# Fitting a minibinder to a RovC-like DNA binding domain

A helical surface that mixes nonpolar side chains with acids and bases poses a double problem: a partner has to cover the greasy parts without burying a charge unpaired. Here that surface belonged to the T6SS transcription factor RovC-like DNA binding domain-containing protein from Alphaproteobacteria.

Target sequence: MADQIAEDFADVPPKNDFVTDYDRQHLKLYARLLDAEADGAPLAEIVKVLFGIDAENEPERAQRLHAGHLGRARWMTENGYRSLIAG

The starting minibinder had 91 residues and met the target with its fourth and fifth helices.

Starting sequence: MSWKEIVEEVLKNFPYGREELKAILDSSKSKNELADKLEEYAKTIPGMTDENFSYLLIYLRALKRTKSKKKLVEIAKGIFTVFNIALKRSQ

Every structure and every effect on binding was computed from models of the complex, and none was measured. Each variant was built on, and compared with, the best design so far, called the reference.

## Helix 4 and its neighbours

Changing binder Leu57 to Val left the design about level in the prediction. Leucine had only grazed target Ala31, whereas valine rested against it, but the added contact brought no clear benefit and leucine stayed.

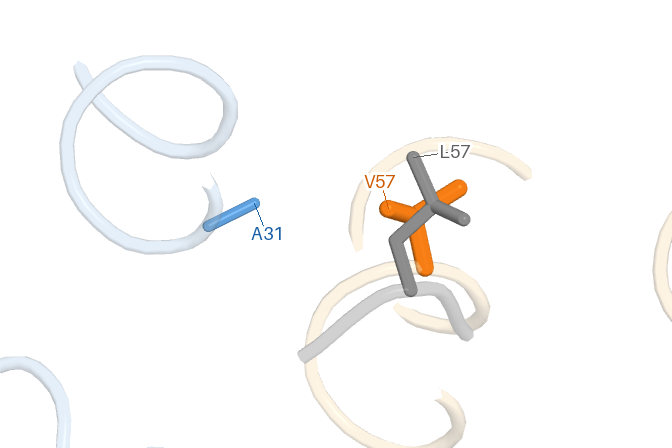
Binder Leu57 to Val beside target Ala31, with the old side chain gray, the new one orange and the target blue. These views use one predicted model apiece and draw its polar contacts as dashes; some don't hold up in repeat predictions, and the text doesn't count them.

A variant pairing Ser54 to Gln with Ala62 to Asn came out far behind in the prediction. These small binder residues had sat against target Leu27 and Thr77, respectively. Larger polar groups may not have fitted, but the complex could not be modelled reliably, and neither change was tested alone.

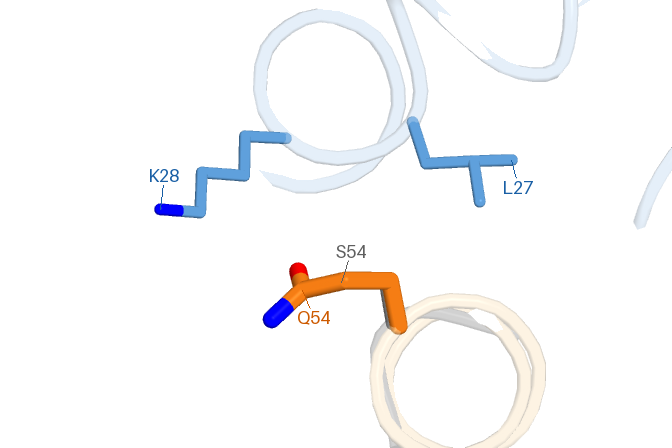
Binder Ser54 to Gln near target Leu27 and Lys28.

With Leu57 to Met and Arg61 to Lys, the design came out ahead in the prediction and became the reference. Methionine merely brushed target Ala31, as leucine had. Lysine preserved arginine's packing against target Leu34 and Asp35 and its salt bridge to Asp35, while binder Tyr55 lost a hydrogen bond to target Ser83. These contacts did not explain the gain.

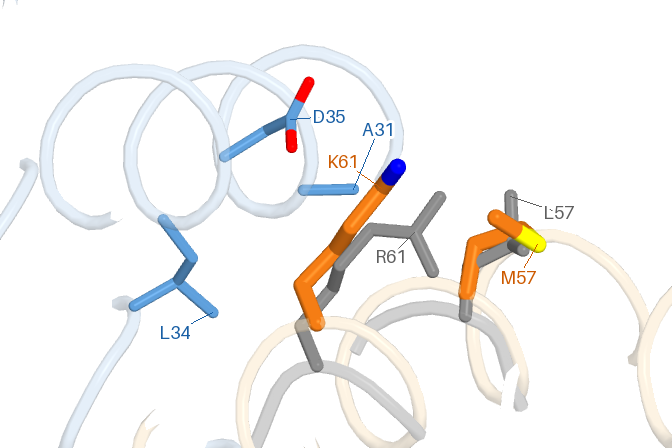
Binder Leu57 to Met and Arg61 to Lys with target Ala31, Leu34 and Asp35.

Tyr55 to Trp put the binder behind in the prediction. Tyrosine had lain against target Leu27, Met76 and Leu84, and the indole also reached Val19 and Gly80. However, binder Tyr59 lost its hydrogen bond to the target's Gly80 backbone, and binder Thr81 left target Ile85. The larger ring probably gained contacts at its neighbours' expense.

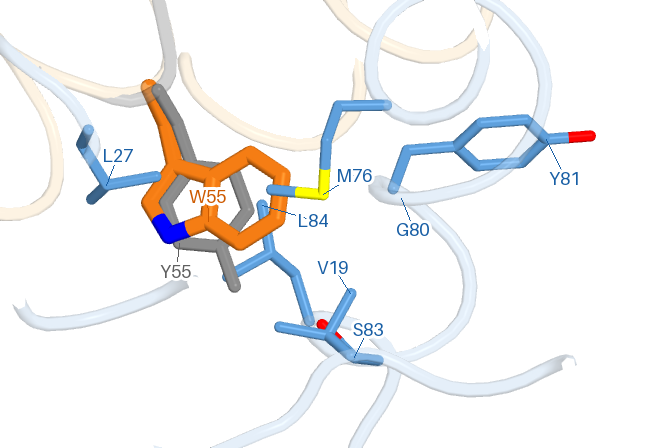
Binder Tyr55 to Trp among target residues including Val19, Leu27, Met76, Gly80 and Leu84.

## Helix 5 and the near end of helix 4

The Ile75 to Trp variant came out behind in the prediction. Isoleucine had scarcely reached target Thr77, while tryptophan pressed against it and formed hydrogen bonds, including to its backbone. Binder Lys71 and Glu74 both lost their packing against target Glu78, suggesting that the bulk disturbed the charged patch next door.

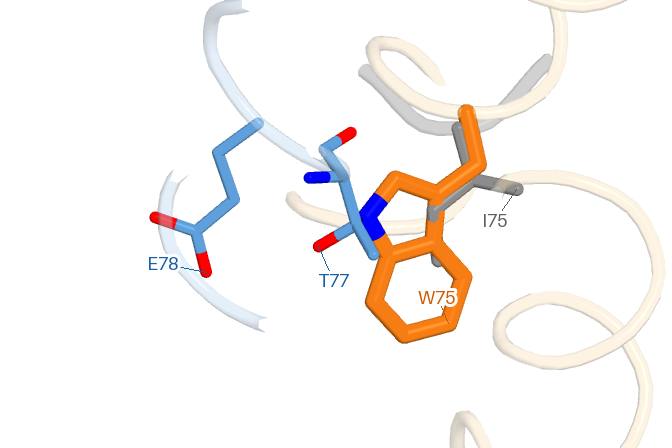
Binder Ile75 to Trp beside target Thr77 and Glu78.

Together, Glu51 to Trp and Ile58 to Gln fell far behind in the prediction, with no dependable binding geometry. Binder Glu51 had formed a salt bridge with target Arg24, and binder Ile58 had nestled among target Leu27, Tyr30, Ala31, Met76 and Thr77. An amide would plausibly suit that largely nonpolar hollow poorly, though losing the salt bridge could also have mattered.

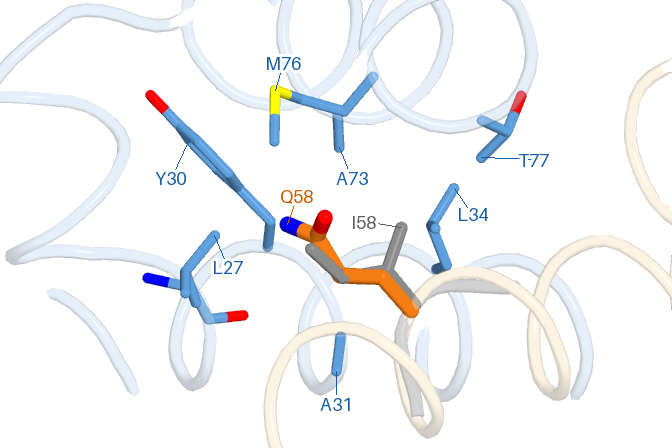
Binder Ile58 to Gln, overlaid on the earlier pose, amid target residues including Leu27, Tyr30, Ala31, Met76 and Thr77.

Combining Lys71 to Glu with Gly78 to Asp left the binder behind in the prediction. Binder Lys71 had paired with target Glu78, so glutamate set like charges side by side. Where glycine had hardly met target Tyr81, aspartate contacted it and made a salt bridge to target Arg82, but binder Glu74 lost its hydrogen bond to that tyrosine. The new pairing apparently did not cover the losses.

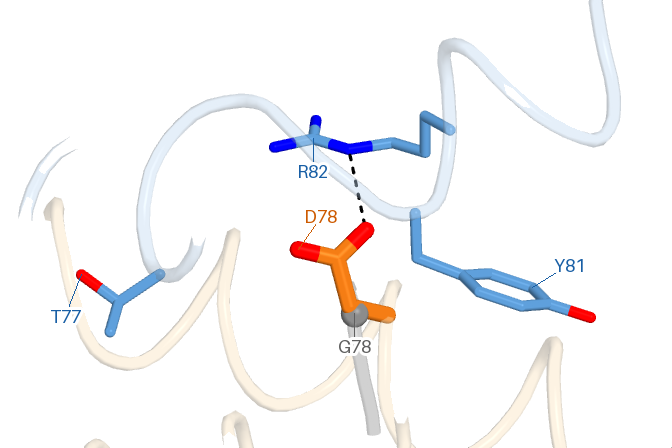
Binder Gly78 to Asp with target Thr77, Tyr81 and Arg82.

Glu51 to Lys with Ile75 to Leu came out far behind in the prediction, and the binder could not be placed with confidence. Lysine put a positive charge where glutamate had paired with target Arg24, making repulsion a reasonable suspect. A contribution from the leucine, at a position that had skimmed target Thr77, could not be excluded.

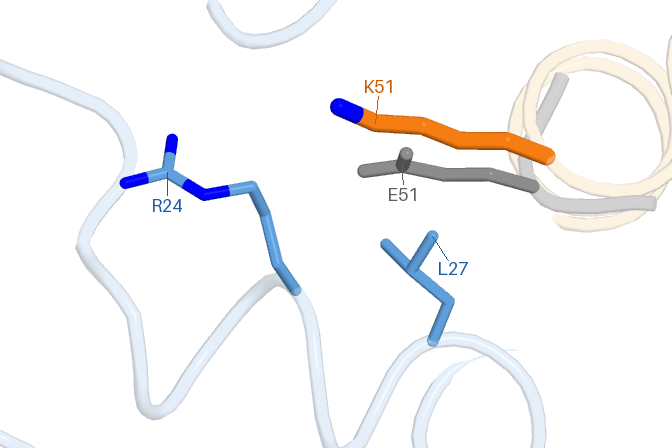
Binder Glu51 to Lys near target Arg24 and Leu27.

On its own, Ile75 to Tyr finished behind in the prediction. The ring made fuller contact with target Thr77, but binder Lys71 and Glu74 again stopped packing against target Glu78, and Lys71 lost its salt bridge too. Both aromatics tried here thus seemed to trade away useful neighbouring contacts.

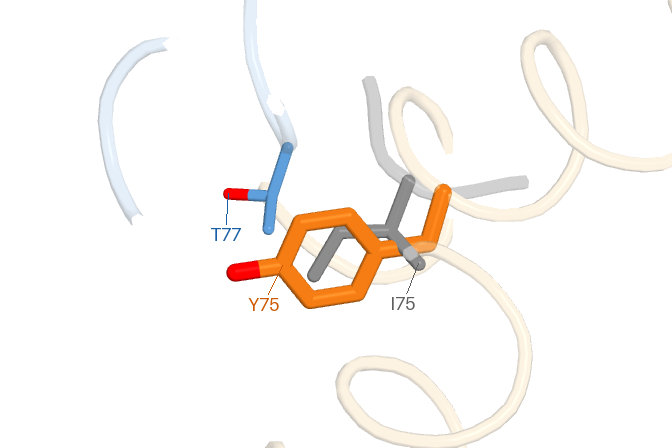
Binder Ile75 to Tyr beside target Thr77.

## Around target Tyr81, Arg82 and Leu84

Changing binder Tyr55 to Asn brought the design far ahead in the prediction, and it became the reference. Asparagine still touched target Leu27 and Leu84 but gave up Met76, and binder Tyr59 lost hydrogen bonds to the target backbone at Met76 and Gly80. Lost contacts alone did not explain this gain. Given the setback with tryptophan, one inference was that a bulky ring here hindered the seating of the helix.

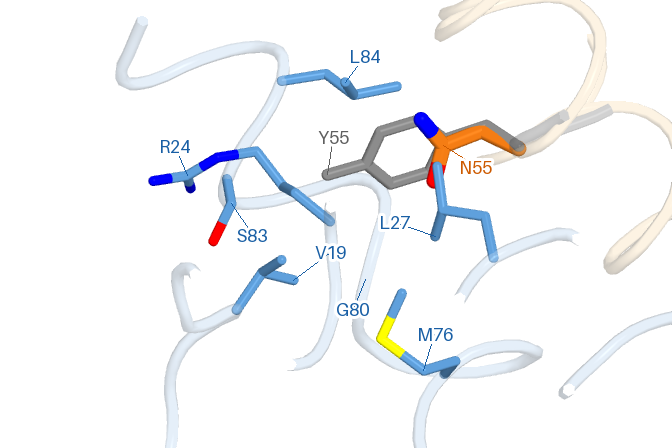
Binder Tyr55 to Asn among target residues including Leu27, Met76 and Leu84.

Glu74 to Arg landed far behind in the prediction and yielded no trustworthy pose. The binder's glutamate had touched target Glu78, hydrogen bonded to Tyr81 and formed a salt bridge with Arg82. Arginine would remove the acceptor and face that target arginine with another positive charge, a likely cause of the loss.

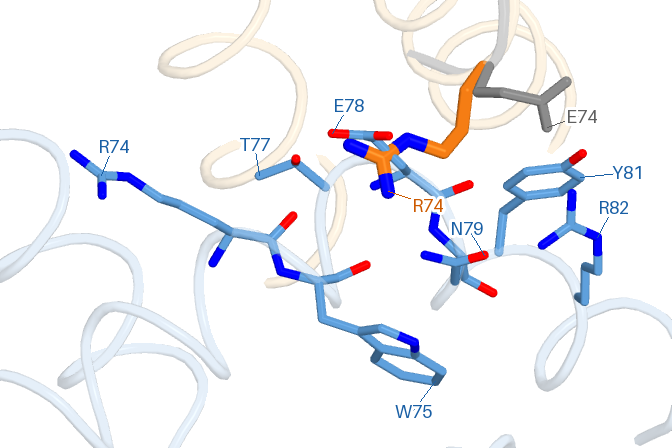
Binder Glu74 to Arg, overlaid on the earlier pose, near target residues including Glu78, Tyr81 and Arg82.

When binder Ile85 was changed to Asp, the variant came out behind in the prediction. Isoleucine had leaned on target Leu84, whereas aspartate found no lasting partner. The binder shifted, its Ile58 leaving target Tyr30 and Ala31 for Leu84. A carboxylate was presumably a poor substitute at this nonpolar contact.

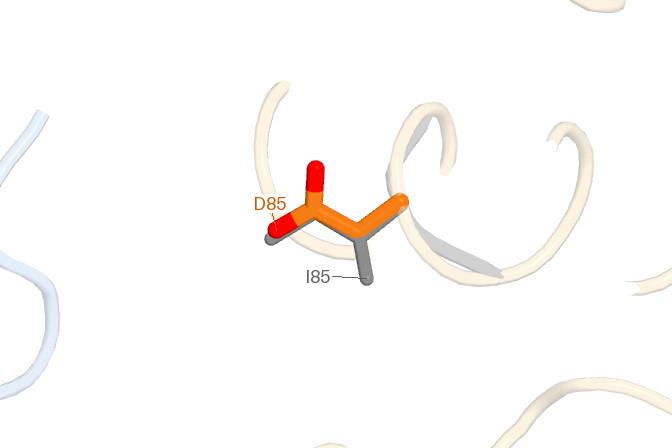
Binder Ile85 to Asp, with the old binder overlaid on the new pose and no target residue near enough to draw.

## The contact face of helix 4 and its flanks

Met57 to Leu came out ahead in the prediction, so the original leucine returned to the reference. Methionine had by then no stable target contact, while leucine settled against target Ala31. The pose shifted: binder Ser54 gained target Lys28, binder Tyr59 gained target Ile85, and binder Ile58 exchanged target Tyr30 and Ala31 for Leu84. That exchange had also accompanied the preceding setback, so it was unlikely to be the whole explanation.

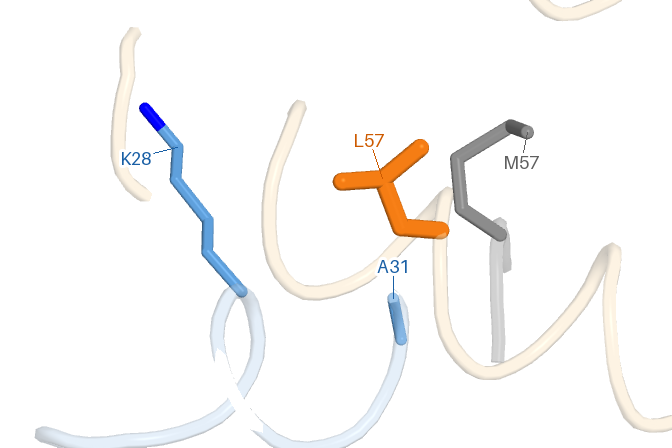
Binder Met57 to Leu beside target Lys28 and Ala31.

The Tyr59 to Phe variant ran about even in the prediction and was not kept. Removing the hydroxyl cost a hydrogen bond to the backbone of target Tyr81, but the ring still lay against target Tyr81 and Ile85 and added Leu84. The hydroxyl therefore appeared dispensable in this pose.

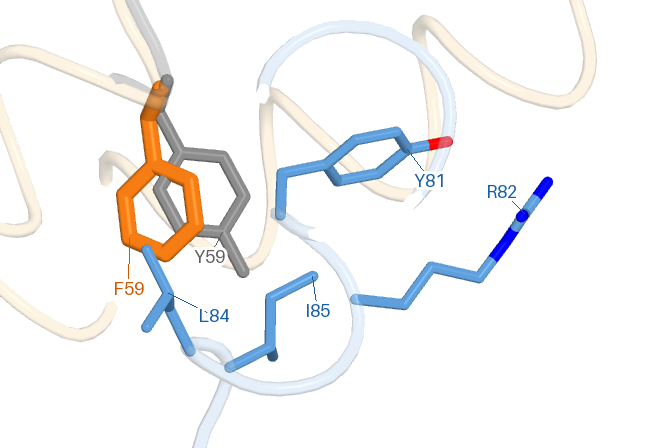
Binder Tyr59 to Phe with target Tyr81, Arg82, Leu84 and Ile85.

Lys61 to Arg together with Gly78 to Asn moved ahead in the prediction, and both were carried forward. Arginine kept lysine's contacts with target Ala31 and Leu34 and the salt bridge to Asp35. Glycine had just brushed target Ile85, and asparagine just brushed target Tyr81. Elsewhere, binder Asn52 gained contact with target Ala86 and a hydrogen bond to the Gly87 backbone. Subtle reseating may have helped, but neither change could be credited alone.

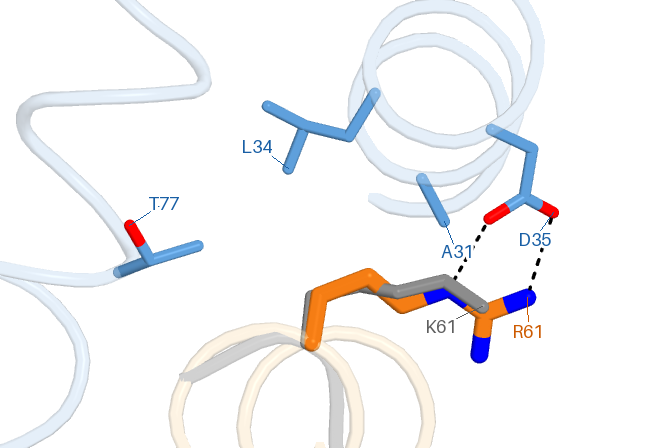
Binder Lys61 to Arg with target Ala31, Leu34, Asp35 and Thr77.

A variant carrying Ser54 to Met and Asn55 to Trp came out far behind in the prediction. Methionine touched target Leu27 and Lys28, as serine had. Asparagine had contacted only target Leu84, while tryptophan added Val19, Leu27, Met76 and Gly80. The binder moved, losing its Asp50 salt bridge to target Lys28 and its Asn52 contacts with target Ala86 and Gly87. This fitted the earlier cost of bulk at binder position 55, although methionine may have contributed.

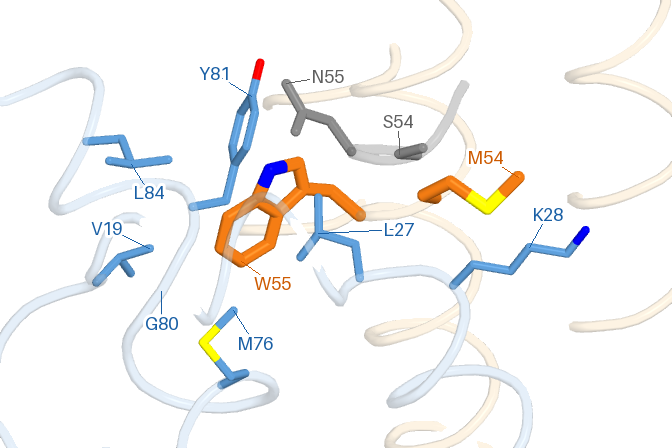
Binder Ser54 to Met and Asn55 to Trp among target residues including Val19, Leu27, Lys28, Met76 and Leu84.

Lys64 to Ala plus Glu74 to Ala dropped far behind in the prediction, leaving the pose uncertain. Binder Lys64 had only skirted target Asp35, whereas binder Glu74 had bonded to target Tyr81 and Arg82. Losing the glutamate seemed the likelier cause, in keeping with the arginine variant there, though this pair did not isolate it.

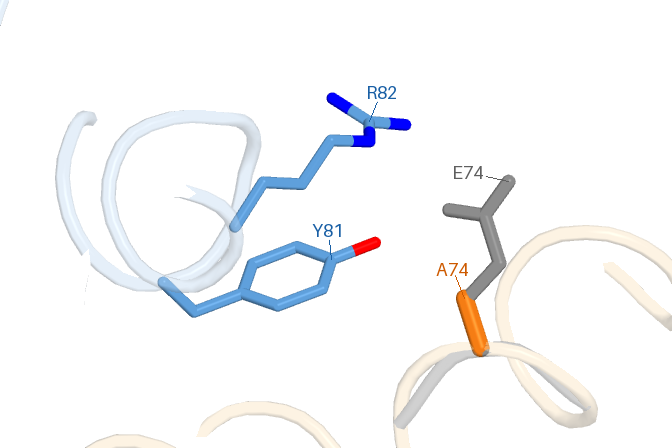
Binder Glu74 to Ala, overlaid on the earlier pose, beside target Tyr81 and Arg82.

## The whole interface

The best design was the variant made with Lys61 to Arg and Gly78 to Asn, which came out far ahead of the start in the prediction and had a confidently modelled interface. Because positions 57 and 61 had reverted, it differed from the start only by Tyr55 to Asn and Gly78 to Asn.

Final sequence: MSWKEIVEEVLKNFPYGREELKAILDSSKSKNELADKLEEYAKTIPGMTDENFSNLLIYLRALKRTKSKKKLVEIAKNIFTVFNIALKRSQ

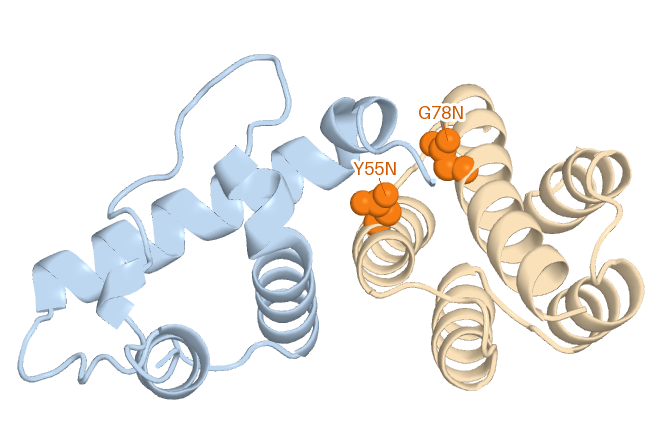
The final complex, with the target pale blue, the binder pale orange and side chains that differ from the start as orange spheres.

The predictions favored a nonpolar centre: binder Leu57 against target Lys28 and Ala31, binder Ile58 against target Leu27, Met76 and Leu84, and an aromatic ring at binder position 59 against target Tyr81 and Leu84. They also preferred isoleucine to aspartate at binder position 85.

Around that centre they favored complementary charges. The clearest case was binder Glu74 facing target Tyr81 and Arg82, accompanied by a base at binder position 61 for target Asp35. In the final model, binder Asp50 and Arg65 also paired with target Lys28 and Glu78, respectively, though neither was varied.

Above all, the predictions preferred compact asparagine to a large ring at binder position 55. They disfavored aromatics at position 75 and charge reversal at 74. Paired changes cautioned more tentatively against enlarging binder positions 54 and 62, making 58 polar, or reversing the charges at 51 and 71. Extra contact from one side chain often failed to pay when its neighbours lost theirs.